Side-chain changes in a minibinder against a Bronvirus DUF3077 protein

A glutamate on one of the target's helices, paired with binder arginines right beside a nonpolar stretch, is the most distinctive residue of this site. The target is the DUF3077 domain-containing protein from Bronvirus, and its partner is a 65-residue minibinder. All the structures and binding changes here are computed rather than measured.

Target sequence: MATTPKIESLPITIDNNPETETVTLTIPFEAALLVREAIIGLATELVSDNTFHENEKLSLVSSTAAINLGTLYHAMGKAGIQ

Starting binder: YFRTLKENFQIIEKYPELKERIVKRVAKRLKKKFKGMTEKQIEEIIRALFEAFKLAGIGITILPN

Here is the predicted structure of the unmutated complex.
Amino acid sequence: MATTPKIESLPITIDNNPETETVTLTIPFEAALLVREAIIGLATELVSDNTFHENEKLSLVSSTAAINLGTLYHAMGKAGIQ
Amino acid sequence: YFRTLKENFQIIEKYPELKERIVKRVAKRLKKKFKGMTEKQIEEIIRALFEAFKLAGIGITILPN
Repeated sequence: MATTPKIESLPITIDNNPETETVTLTIPFEAALLVREAIIGLATELVSDNTFHENEKLSLVSSTAAINLGTLYHAMGKAGIQ
Repeated sequence: YFRTLKENFQIIEKYPELKERIVKRVAKRLKKKFKGMTEKQIEEIIRALFEAFKLAGIGITILPN
């Protein structure tokens, strides 16, 4: 089984443009799969953590975020990051 | 009523203990999949995602380099 190449805290850059309300997250290609897996991992935790189950307002926020993250995960797969 | 990803992550940021718990759990899980990386390196990437998502409603671009 081949190991994934080591990625030191490589330049994942965040370029915030408040005038357009956009953020560009620049990710080295070798980290793209890790980022995609992190996105679905975040979605999983947002729906499973006990704090969310005990707070109905927060549960709605976390469920909505998880759905949007799942959509992004799927879009990244369609764009070839799979 | 549904909120944007930006609004959702801004609310999650108000719960730092929850954020830290999620970051550590995801990093531990990903460490098992990406054995060439340390857990701390993966945590830094997850925190960068939090920063990106809470700042903008849209606009994530992934470049080949």

That glutamate is target Glu45, and it faces the binder's second helix. The first helix lies along target Val61, Ala65 and Leu69, the third covers target Val35, Ile39 and Leu42, and a closing strand meets target Leu25 and Ile27. Every change is made in the binder. Each mutant is built on, and compared with, the best design so far, called the reference.

1. Leu55 to Phe leaves the modelled interaction about as strong as before. In the third helix, Leu55 rests against target Asn16, and the ring keeps that contact while also reaching target Val23. Backbone hydrogen bonds appear nearby, but binder Ala56 and Ile62 lose contacts, so the gains and losses may cancel. The starting design remains the reference.

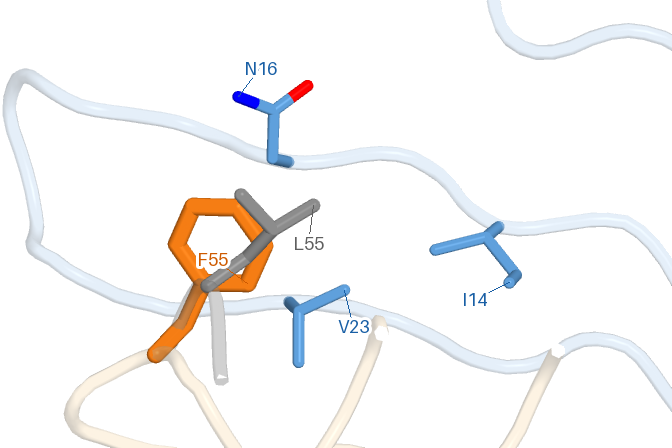
Leu55 to Phe beside target Ile14, Asn16 and Val23, with the old side chain gray, the new one orange and target residues blue. These views use one predicted model apiece and draw its polar contacts as dashes; only those that persist from model to model count as bonds in the text.

2. Glu51 to Asp is computed to be neutral. This third-helix glutamate only grazes target Ile14, and the shorter aspartate has no lasting partner. The charge is the same and there is little contact to lose, which probably explains the indifference.

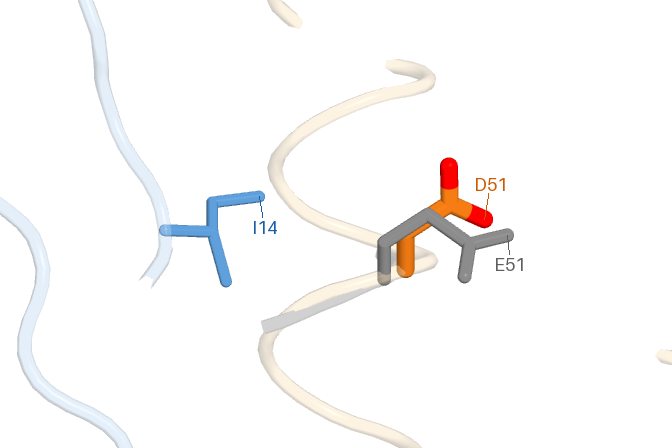
Glu51 to Asp, shown with target Ile14.

3. Phe9 to Val together with Leu63 to Gly has little effect on predicted binding. Phe9, in the first helix, lies against target Ala65 and Leu69, and valine holds neither. In the strand, glycine gives up a faint touch on target Thr26 and Ile27. The contacts do not explain why losing the ring is tolerated.

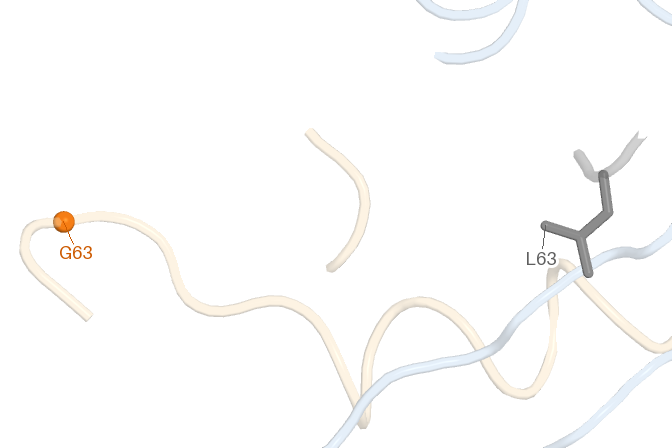
Leu63 to Gly, with the old binder laid onto the new pose and no target residue near enough to draw.

4. With Lys33 to Leu and Ile60 to Ala, the modelled interaction holds steady. Leucine removes the second helix's salt bridge to target Glu37, while alanine in the strand only brushes target Leu25, where isoleucine sits snugly. Neither original contact seems essential in this reference.

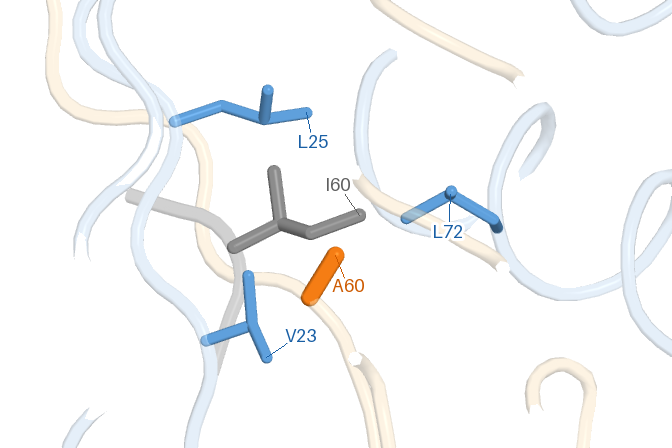
Ile60 to Ala among target Val23, Leu25 and Leu72.

5. Arg21 to Asn plus Thr61 to Ile is predicted neither to boost nor to diminish binding. Arg21, in the second helix, forms a salt bridge with target Asp49 and a hydrogen bond to target Thr51, and asparagine loses both. Strand position 61 stays only loosely in touch with the target. Water competes well for charged groups, which may make this salt bridge cheap to lose.

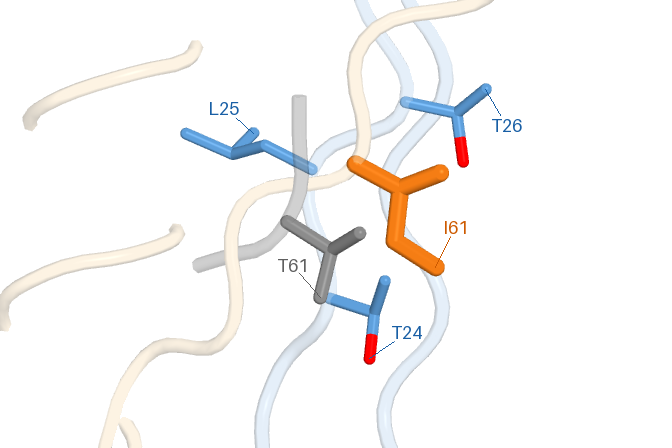
Thr61 to Ile alongside target Thr24, Leu25 and Thr26.

6. Ile45 to Met makes no appreciable difference to computed binding. From the third helix, isoleucine contacts target Ile12 and Leu34, and methionine extends this to target Val35 and Ala38. The cost of ordering a more flexible side chain could offset its longer reach.

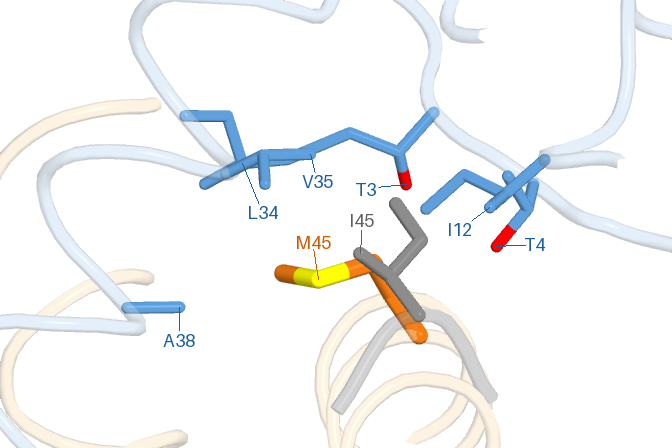
Ile45 to Met, with target residues including Ile12, Leu34, Val35 and Ala38.

7. Ile62 to Val comes out level with the reference in predicted binding. This strand residue trades target Ile27 and Met76 for target Phe29, Ala32 and Ile81, while binder Ala52 and Ile60 come off target Leu25. The strand appears to shift, exchanging one nonpolar resting place for a comparable one.

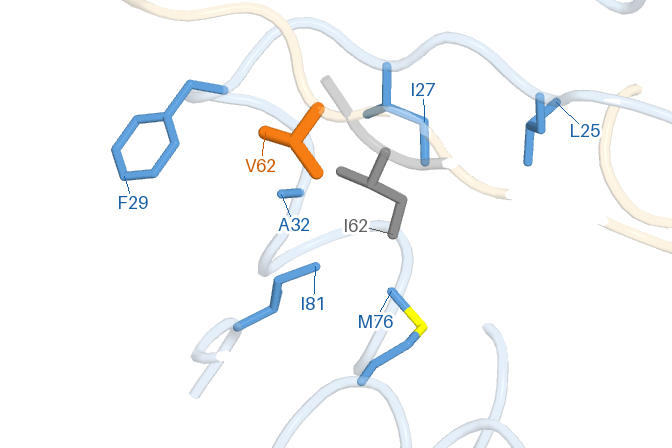
Ile62 to Val amid target Leu25, Ile27, Phe29, Ala32, Met76 and Ile81.

8. Combining Gln41 to Val with Thr61 to Trp is computed to be neutral. In the third helix, valine cannot make glutamine's hydrogen bond to the backbone of target Ile7. Trp61 leans on target Thr24 and pairs its backbone with target Val23 and Leu25. Those main-chain bonds reflect where the strand lies and need not depend on tryptophan.

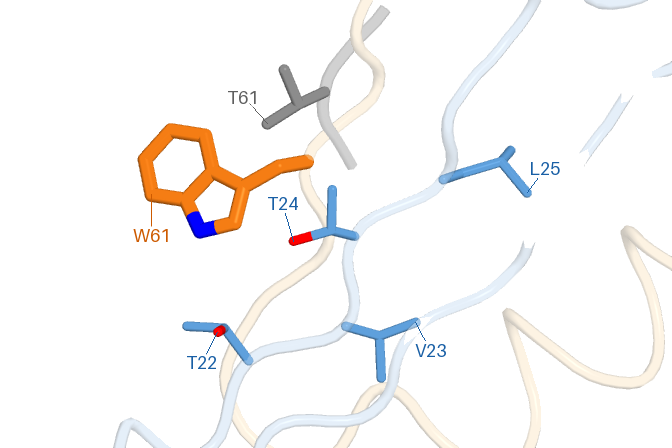
Thr61 to Trp next to target Thr22, Val23, Thr24 and Leu25.

9. The modelled interaction is essentially unchanged by Ile42 to Met and Ala52 to Leu. Both lie in the third helix, where methionine firms up a marginal contact with target Leu34 and leucine meets target Leu25, as alanine already does. Binder Ile45 and Leu55 lose contacts, so the added bulk may simply redistribute the packing.

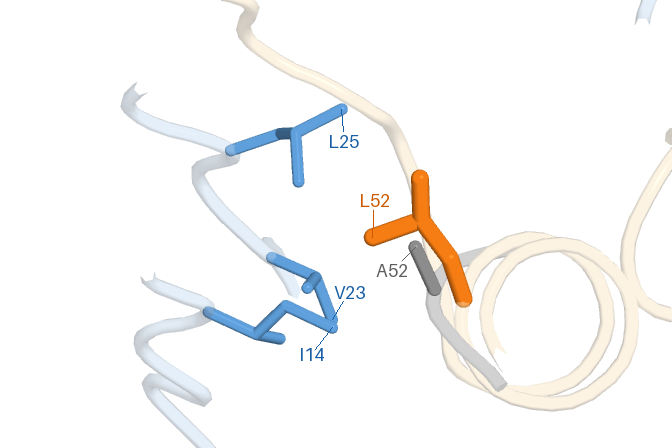
Ala52 to Leu near target Ile14, Val23 and Leu25.

10. Arg29 to Glu leaves predicted binding where it is. This second-helix arginine forms a salt bridge with target Glu45, whereas glutamate finds no stable partner. Binder Arg25 still pairs with that target residue, which may soften the charge reversal. No change so far is carried forward.

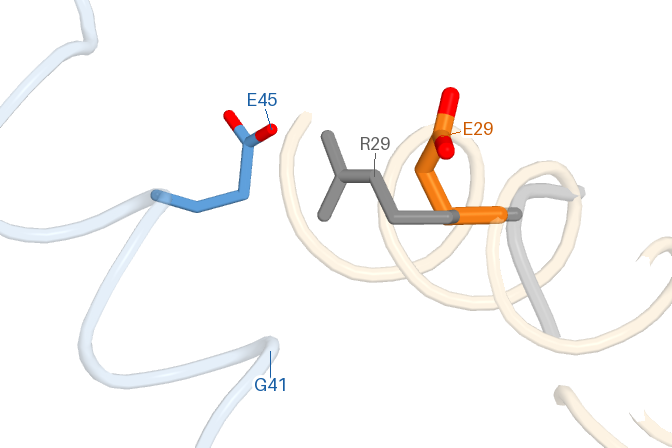
Arg29 to Glu opposite target Gly41 and Glu45.

11. Met37 to Phe is predicted to boost binding. In the loop between the second and third helices, methionine contacts target Ile7 and Leu34. Phenylalanine keeps the latter and settles against target Leu10, Glu30 and Ala31, while binder Leu49 gains target Ala38 and Ile39. A rigid, flat ring plausibly fills this largely nonpolar corner better than a flexible chain. This mutant becomes the reference.

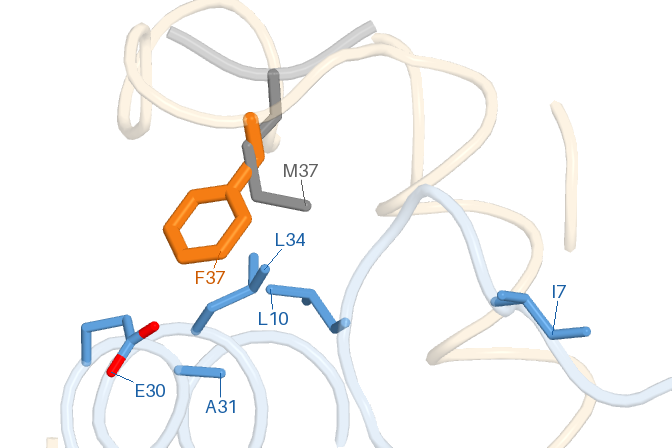
Met37 to Phe among target Ile7, Leu10, Glu30, Ala31 and Leu34.

12. With Ile58 to Lys, the modelled interaction gets stronger. Isoleucine, in the loop before the strand, has no consistent target contact. Lysine lies against target Glu21, their backbones hydrogen-bond, and binder Arg3 gains a salt bridge to the same glutamate. A positive side chain likely suits this acidic neighbor, although Lys58 itself shows no salt bridge. It joins Phe37 in the reference.

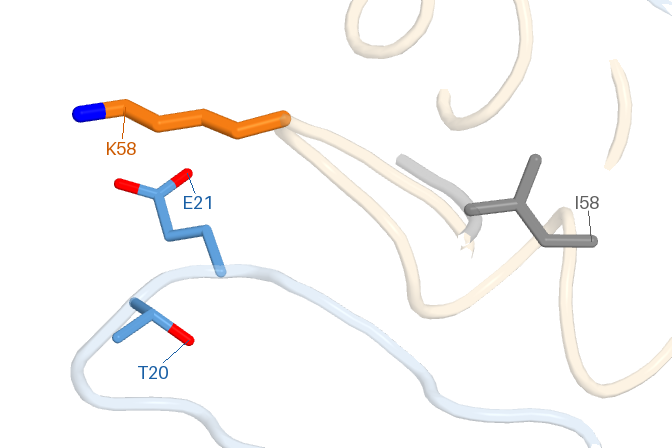
Ile58 to Lys by target Thr20 and Glu21, with the old binder laid onto the new pose.

13. Tyr15 to Leu with Ile45 to Val is computed to be neither favorable nor unfavorable. Leucine, in the loop after the first helix, retains only a trace of tyrosine's contact with target Leu58. Valine lets go of target Leu10 but keeps target Leu34 and Val35, which may be all that position needs. The reference stays as it is.

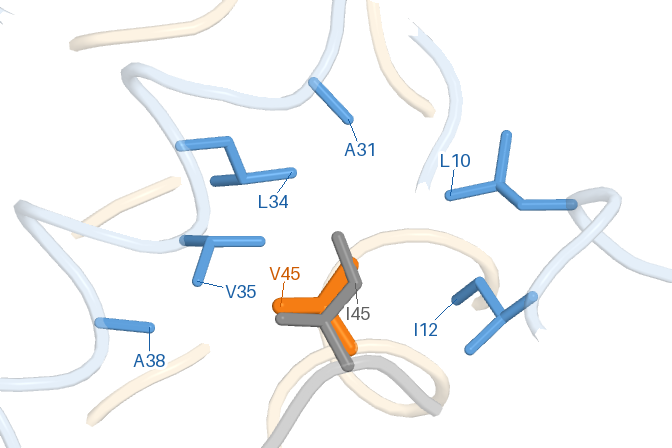
Ile45 to Val, with target Leu10, Ile12, Ala31, Leu34, Val35 and Ala38.

14. Ile11 to Glu plus Leu63 to Phe is computed to be favorable. In the first helix, glutamate preserves the contact with target Val61 and adds a salt bridge to target Lys57. In the strand, phenylalanine keeps the backbone bonds to target Leu25 and Ile27, while its side chain rests on target Thr26 instead of Thr24. Binder Asn8 and Tyr15 also gain hydrogen bonds, to target Asn68 and Asn55 respectively. The new charge pair is an appealing explanation, but neither change is tested alone, so the credit cannot be divided. Both enter the reference.

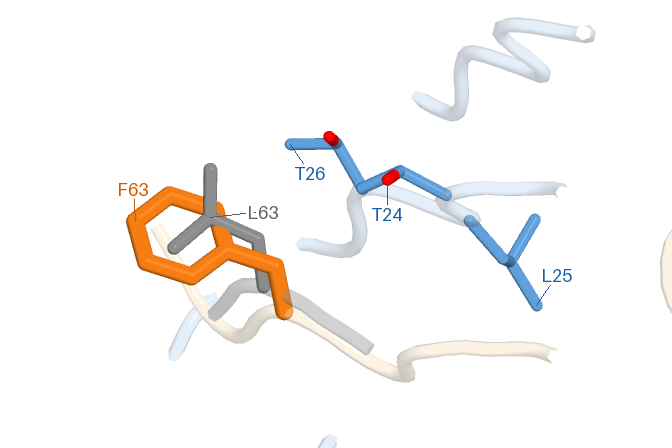
Leu63 to Phe alongside target Thr24, Leu25 and Thr26.

15. Arg25 to Asn together with Phe34 to Asp makes the modelled interaction much weaker. Arg25, in the second helix, forms salt bridges with target Glu45 and Asp49. Asparagine still touches and hydrogen-bonds to the former but offers no charge. In the following loop, Phe34 covers target Leu33, Leu34 and Glu37, whereas aspartate hardly reaches target Leu34 and brings negative charge toward a greasy patch with an acidic edge. Either loss could dominate, and both changes are dropped.

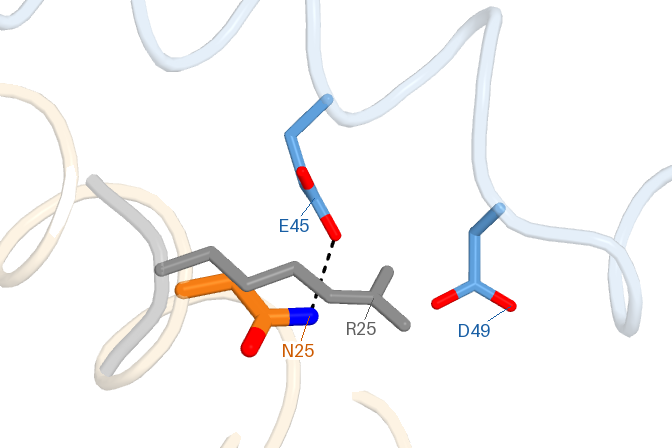
Arg25 to Asn facing target Glu45 and Asp49.

16. Asn8 to His is predicted to diminish binding. This first-helix asparagine sits against target Thr64 and Ala65 and hydrogen-bonds to target Asn68. Histidine loses that bond and reaches toward target Leu46, Phe52, Leu58, Val61 and Ser62. Meanwhile binder Glu11 and Ile12 lose their hold on target Val61, and Ile12 also leaves target Leu46. The ring seems to win its broader contact by displacing well-placed neighbors, and the reference keeps Asn8.

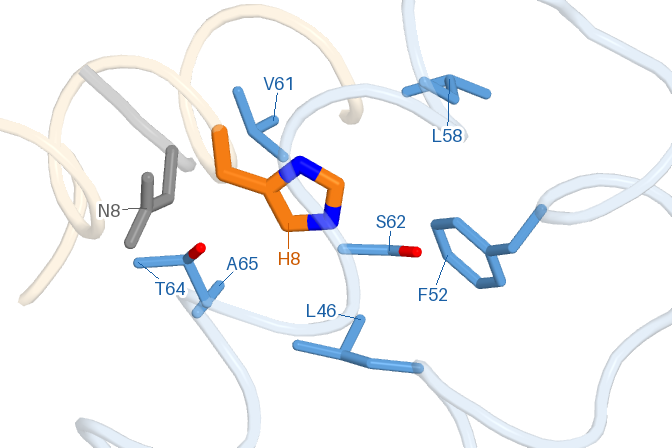
Asn8 to His among target Leu46, Phe52, Leu58, Val61, Ser62, Thr64 and Ala65.

17. Asn8 to Gly with Ile12 to Trp is computed to be unfavorable. Glycine gives up the hydrogen bond to target Asn68 and merely skims target Val61. One turn along the helix, tryptophan keeps target Leu46 and trades target Val61 for Leu58, Ala65 and a hydrogen bond to Ser62. As in the histidine mutant, losing asparagine's contacts may matter, but glycine's poor helix propensity or tryptophan's bulk could also be responsible. Neither change is kept.

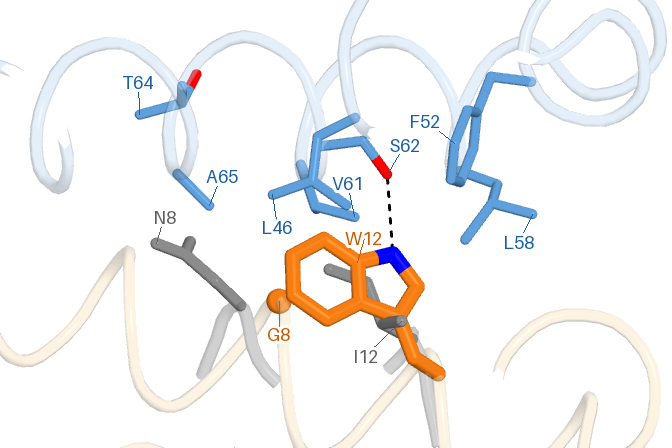
Ile12 to Trp and Asn8 to Gly, with target residues including Leu46, Leu58, Val61, Ser62 and Ala65.

The best design overall is mutant 14, which carries Ile11 to Glu, Met37 to Phe, Ile58 to Lys and Leu63 to Phe. Its predicted binding is far stronger than that of the starting design, and its interface is modelled with confidence.

Final binder: YFRTLKENFQEIEKYPELKERIVKRVAKRLKKKFKGFTEKQIEEIIRALFEAFKLAGKGITIFPN

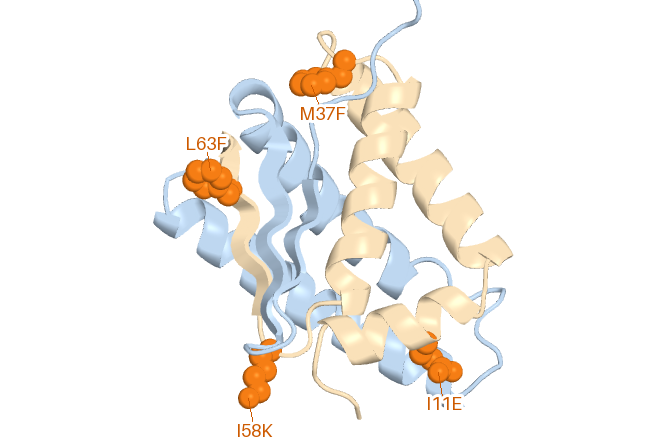
The whole final complex, with the target pale blue, the binder pale orange and side chains that differ from the start as orange spheres.

So what does this target want? The predictions favor a nonpolar center, with binder Leu30, Ile45, Leu49 and Phe53 covering the target helix that bears Leu34, Val35, Ile39 and Leu42. Phenylalanine is preferred to methionine at binder position 37, next to the aromatic Phe34, while position 45 accepts several nonpolar side chains. Extra bulk at binder positions 42, 52 and 55 brings no computed benefit in the mutants tried.

Around that center, the predictions favor complementary polar residues: Arg25 at target Glu45 and Asp49, Lys58 beside target Glu21, and a compact Asn8 at target Asn68. Binder Glu11, opposite target Lys57, is favored in combination with Phe63. The binder's strand pairs with the target's backbone from Val23 to Phe29, and in the starting design it tolerates varied side chains. The salt bridges from binder positions 21, 29 and 33 also each look dispensable in that background.

The main thing the predictions advise against is removing the positive charge at binder position 25 while putting an acid in place of Phe34. They also disfavor histidine at position 8, and glycine there combined with tryptophan at 12, even though those larger rings touch more of the target.